# Reading a minibinder's interface with a YokE-like PH domain

The target is an archaeal YokE-like PH domain-containing protein, and the sequence used here may be a single domain of it. The binding site is a mostly helical surface with a loop at one edge.

Target sequence: MVKKDYKKICDEIAAISPYIRFVGVIGESGDLLAYRRRDDLVPLLNAKNTQYQFSHIAIKTDLEGFFDKNLGEIEFVWEERKKVQTISFAIKKERVWISIDKKVIRSEMLRIIDSCLPIVKKYS

Starting minibinder, 72 residues: GLSEEEVRELKRLAIKSLARFLAKEEGISEAEARRIVRRWARENADFVRSVLQNSGGDPTPLMRGLLAWVSR

A model of the two together, with the target as the first chain:
Amino acid sequence: MVKKDYKKICDEIAAISPYIRFVGVIGESGDLLAYRRRDDLVPLLNAKNTQYQFSHIAIKTDLEGFFDKNLGEIEFVWEERKKVQTISFAIKKERVWISIDKKVIRSEMLRIIDSCLPIVKKYS
Amino acid sequence: GLSEEEVRELKRLAIKSLARFLAKEEGISEAEARRIVRRWARENADFVRSVLQNSGGDPTPLMRGLLAWVSR
């Protein structure tokens, strides 16, 4: 994925649902390469913990790649947490990470995932 | 469980990604960070092996262990 595409992905994904809180493209080193945040959002994590989370995602992505030869590449990961839901997609060395309001029901989560997949695939 | 070769490959991947993390944390070159992480991994080999075999891919113990070791 090339640098000029990072913001386009964030904007396209953010448009899928008003309940998307944050969309970020996270680089190989944990850098936030581009993002779109919902304007009225109060972050759940402070700046330090947000950076730690992105570093955690980057390292986990590298380690997960060990299994790709046997299981194939991960298409998406969905986490249900008590205060938020997240979806991530792997794109080469980057990962798109999406934060979504907890109240979103699972059928709508699946619709969001299905809408994200062609966008992510276009840039893979 | 994972074979010794599989653990070795995971360790190599972990060292590479932890070096990028440490370089950013400490403001040092990736080359210098890689030397530090390799030394840490060698001196803490049983811990690192255990985490890679048992953690289900969670890098948190490695990240915390490395930072604690560097700051000692």

The helical part of the site mixes aromatic and aliphatic side chains, such as Tyr52, His56, Ile59 and Phe66, with charged ones such as Asp62. The target loop adds the acidic Glu28 and Asp31. The binder meets this surface mainly with its helices 1 and 4.

All structures and outcomes here are computed, so each change in binding is a prediction rather than a measurement. Every design is made from the best design so far and compared with it.

## The hydrophobic center and its rim

Pro59Leu is predicted to be severely damaging. In the starting design, this helix 4 proline nestles against the target's His56, Ile59 and Lys60, but with leucine no reliable binding arrangement emerges. The compact ring probably suits both the available space and the beginning of a helix.

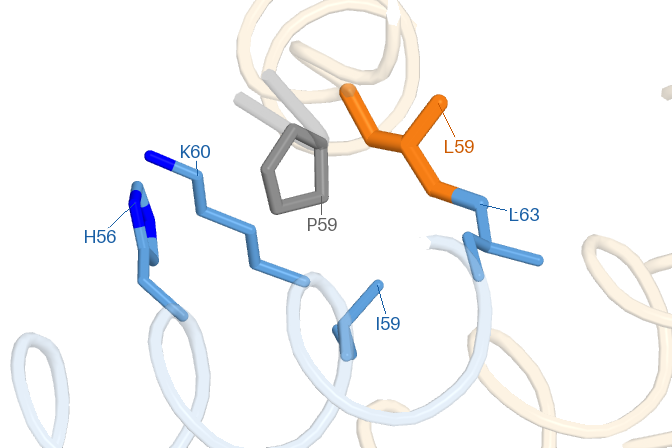
Pro59Leu, with the old side chain in gray, the new one in orange, and target residues His56, Ile59, Lys60 and Leu63 in blue. The close-ups each come from a single predicted structure, whose polar contacts are dashed; the text counts only contacts that most of the models share.

Ala14Leu, in helix 1, is predicted to be damaging. The alanine only grazes the target's Leu63, and with leucine the binder's placement becomes uncertain. There may be less room here than such a light contact suggests.

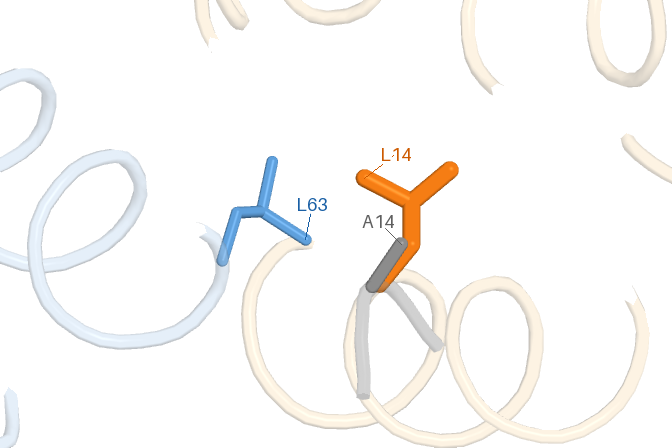
Ala14Leu beside target Leu63.

For Arg20Tyr + Asp58Gln, the predicted effect is severely damaging. Arg20 in helix 1 originally forms salt bridges with the target's Glu28 and Asp62, while Asp58, in a binder loop, hydrogen-bonds to target His56. The variant cannot be placed with confidence. Removing a positive charge beside acidic residues is a plausible cause, though neither replacement is tested alone.

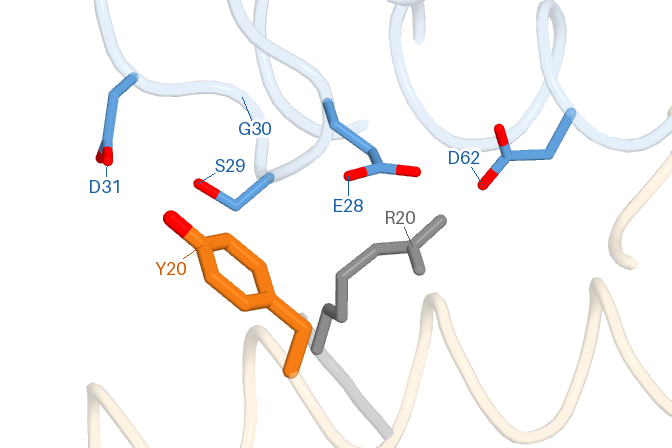
Arg20Tyr, laid onto the earlier design's pose, with target Glu28, Ser29, Gly30, Asp31 and Asp62.

Ser17Val + Pro59Gln is also predicted to be highly damaging. Ser17 in helix 1 lies against the target's Ile59 and Asp62, and the binder's Pro59 touches that same isoleucine. With both replaced, the modelled complex is unreliable. Crowding at either position could be responsible.

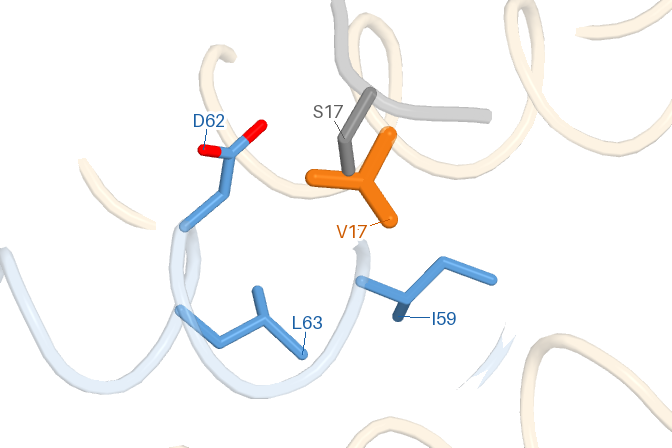
Ser17Val with target Ile59, Asp62 and Leu63.

The prediction for Glu6Trp + Leu10Glu is strongly damaging. Both original helix 1 residues rest against the target's Phe66, and the variant finds no convincing orientation. Putting a charge where leucine covered an aromatic ring is likely to be costly, although the bulky tryptophan may share the blame.

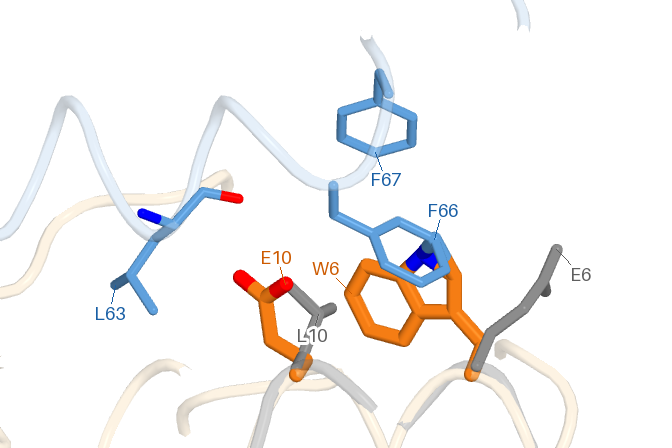
Glu6Trp + Leu10Glu with target Leu63, Phe66 and Phe67.

Ala14Val + Asp58Ile is predicted to be severely damaging. Valine adds bulk near the target's Leu63, and an isoleucine side chain cannot reproduce the aspartate's hydrogen bond to target His56. With no dependable structure for the variant, their effects cannot be separated. The starting design remains the best design so far.

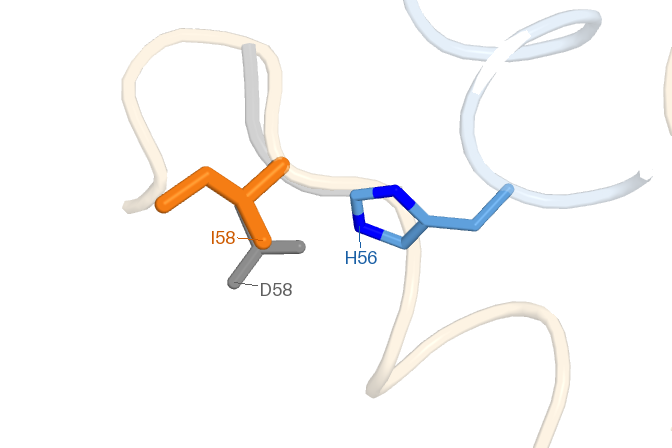
Asp58Ile beside target His56.

## The binder loop and the helices nearby

Gly56Pro is predicted to be advantageous. The glycine, in the loop before helix 4, makes no lasting contact, whereas proline packs against the target's Phe67. Proline offers a nonpolar surface to the aromatic ring and may also stiffen the loop. These benefits apparently outweigh losses elsewhere: binder Arg20 lets go of target Glu28, and binder Asp58 loses its hydrogen bond to target His56. Pro56 is carried forward.

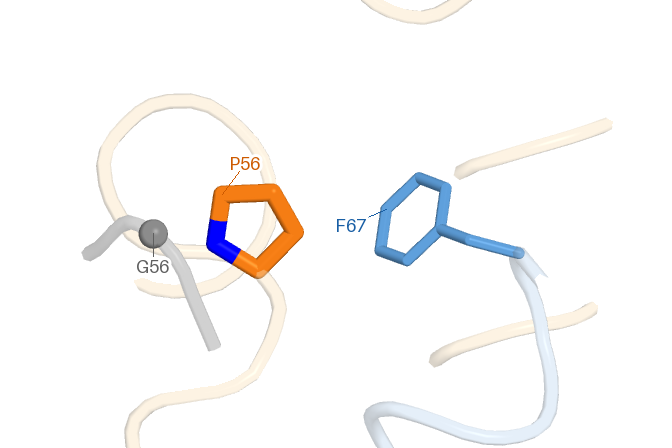
Gly56Pro with target Phe67, the old binder laid onto the new pose.

Met63Phe comes out as damaging in the prediction. From helix 4, methionine reaches across the target's Tyr52, Ser55, His56 and Ile59, and phenylalanine keeps all but Ser55. New contacts from binder Lys24 to target Asp31 and from binder Glu25 to target Tyr52 do not make up the difference. A flexible chain seems to follow this surface better than a rigid ring.

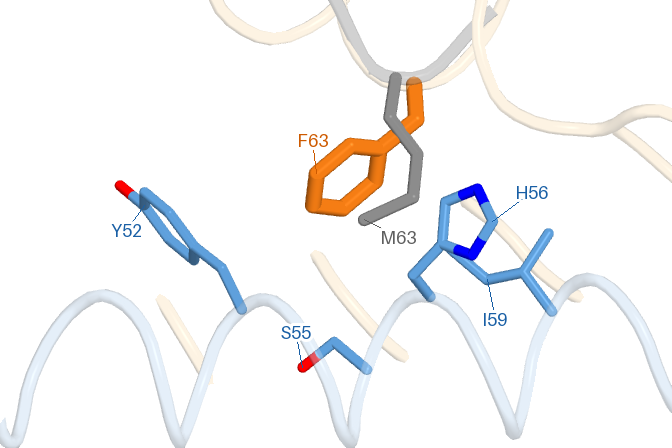
Met63Phe with target Tyr52, Ser55, His56 and Ile59.

Ala14Leu, now tried with Pro56 present, is again predicted to be damaging. Despite its size, leucine only brushes the target's Leu63, just as alanine does, and binder Ser17 loses its packing against target Asp62. The added bulk may nudge helix 1 out of position while gaining nothing.

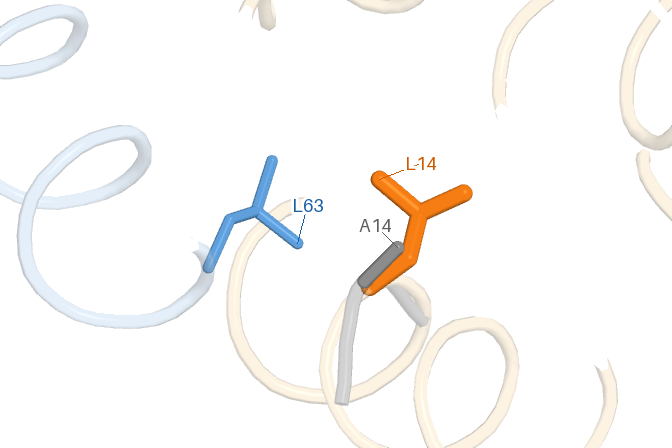
Ala14Leu shown against target Leu63.

Pro56Ser is predicted to be damaging. The loop loses its hold on the target's Phe67, even as binder Arg20 regains its salt bridge to target Glu28 and binder Asp58 its hydrogen bond to target His56. This largely reverses the earlier trade, suggesting that proline's packing or rigidity is worth more than those polar links.

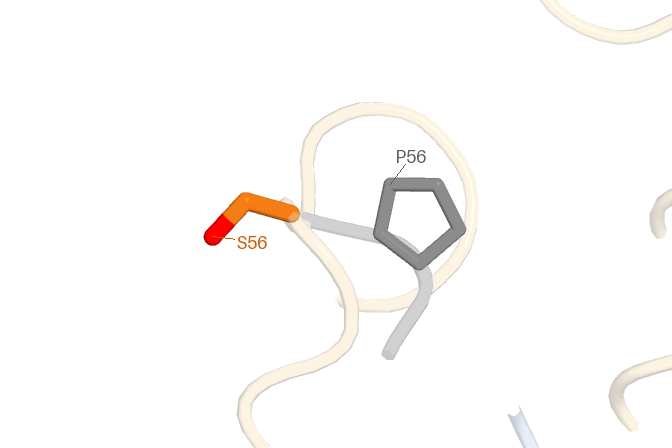
Pro56Ser, with the old binder laid onto the new pose and no target residue near enough to draw.

## Helix 4 and the target's Tyr52 and His56

With Met63Arg, the predicted change is severely damaging. Where methionine fits snugly, arginine only skims the target's His56 and Ile59, and binder Thr60 loses its hydrogen bond to that histidine. Gains elsewhere, including a salt bridge from binder Glu9 to target Lys69, do not compensate. Arginine is long and flexible too, so its charged tip is the likely problem.

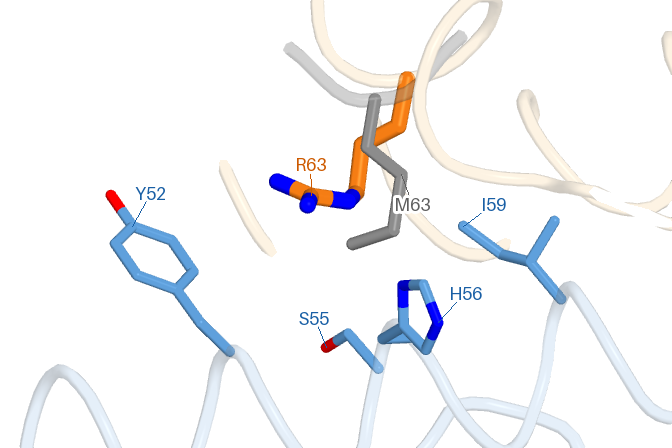
Met63Arg with target Tyr52, Ser55, His56 and Ile59.

Glu30Val + Thr60Glu is predicted to be advantageous. Position 30, in helix 2, has no persistent contact with the target before or after. In helix 4, threonine's hydrogen bond to target His56 gives way to a glutamate that hydrogen-bonds to target Tyr52 and lies against both rings. That longer reach is an appealing explanation, but the valine could contribute through the binder's own fold. Both replacements are kept.

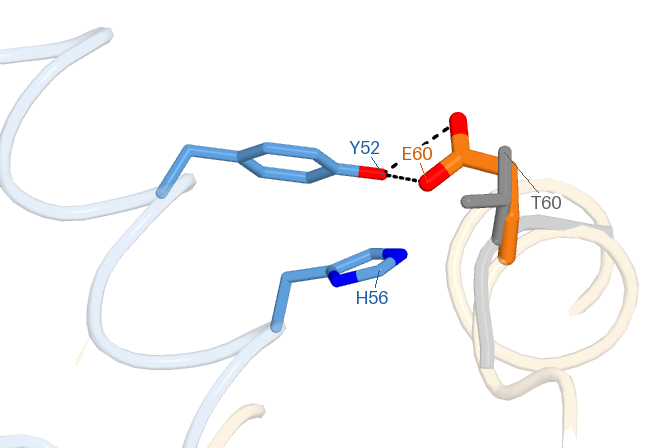
Thr60Glu with target Tyr52 and His56.

## Helix 1 and the margins of the interface

Leu13Ile is predicted to be advantageous. Leucine in helix 1 contacts the target's Phe66, and isoleucine keeps that contact while also meeting Asp62 and Leu63. The two side chains are the same size, so the benefit probably comes from shape, with branching closer to the backbone filling the space better. Ile13 joins Val30, Pro56 and Glu60 in the best design so far.

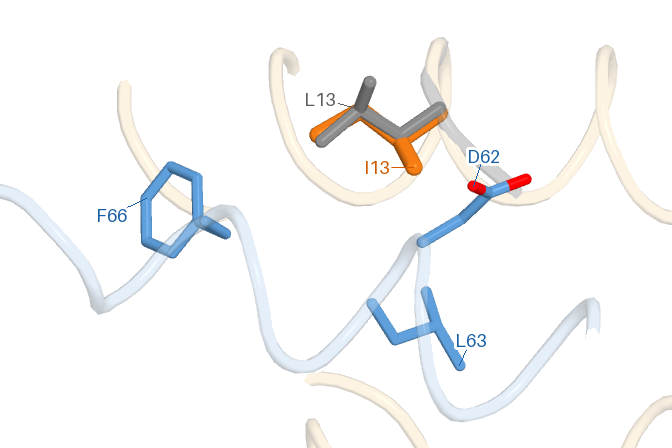
Leu13Ile with target Asp62, Leu63 and Phe66.

Trp69Tyr is predicted to be tolerated, leaving binding essentially unchanged. Neither aromatic side chain at this helix 4 position engages the target consistently, which fits a neutral result. The replacement is not kept.

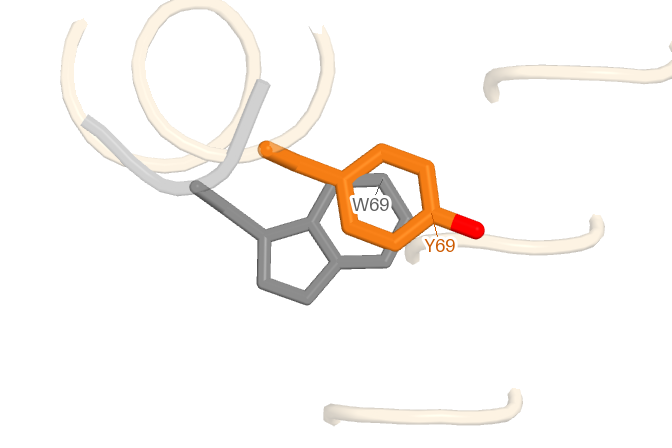
Trp69Tyr, with no target residue close enough to show.

Asn54Arg + Glu60Phe has a strongly damaging predicted effect. Position 54, in helix 3, makes no stable target contact in either form. Phenylalanine at 60 still lies against the target's Tyr52 and His56 but cannot hydrogen-bond to the tyrosine, and a new contact from binder Lys24 to target Gln51 does not rescue the design. The missing bond may matter, though an indirect effect of the arginine cannot be excluded.

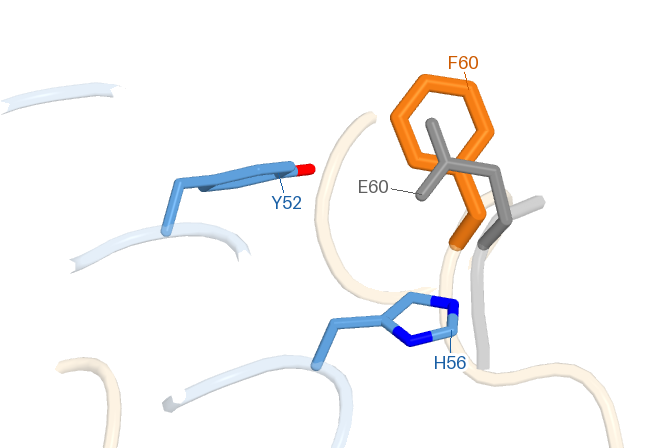
Glu60Phe with target Tyr52 and His56.

Ser17Arg is predicted to be severely damaging. In the best design so far, serine touches the target's Ile59 and Asp62 and also hydrogen-bonds to the latter. Arginine keeps the packing and forms salt bridges with target Glu28 and Asp62, which looks attractive, but binder Arg20 loses its own bridge to Asp62. The two arginines, about a helical turn apart, may crowd and repel each other. The contacts alone do not explain so large a penalty.

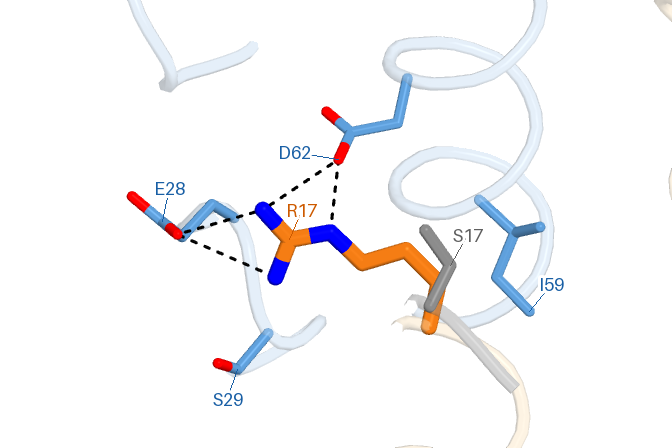
Ser17Arg with target Glu28, Ser29, Ile59 and Asp62.

## The whole interface

The best design overall carries Leu13Ile + Glu30Val + Gly56Pro + Thr60Glu, a combination predicted to be strongly advantageous relative to the start.

Its sequence: GLSEEEVRELKRIAIKSLARFLAKEEGISVAEARRIVRRWARENADFVRSVLQNSPGDPEPLMRGLLAWVSR

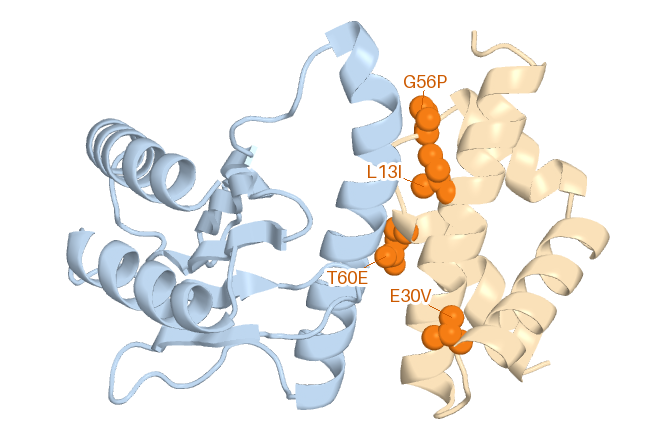
The final complex, with the target in pale blue, the binder in pale orange, and side chains that differ from the start as orange spheres.

The predictions favor a binder that covers the target's helical surface with closely fitting side chains. Around the target's Phe66 and Phe67, that means Leu10 and a branched Ile13, flanked by Glu6 and Glu9, together with a loop proline at 56. Over the target's Tyr52, His56 and Ile59, it means a compact Pro59 and a flexible, nonpolar Met63, supported by Phe21, which is never varied. Glutamate at 60 offers both packing and a hydrogen bond, though its benefit is seen only alongside Val30.

Facing the acidic edge, the favored arrangement is a small, polar Ser17 and a positive Arg20 sharing the target's Asp62, with binder Lys24 paired to target Asp31.

The predictions argue against extra bulk at binder positions 14 and 17, against replacing the prolines at 56 or 59, and against phenylalanine or arginine at 63. Paired replacements also suggest caution about a charge at 10, losing the charge at 20, or an aromatic ring at 60. On this surface, a good fit appears to count for more than a bigger side chain or an extra salt bridge.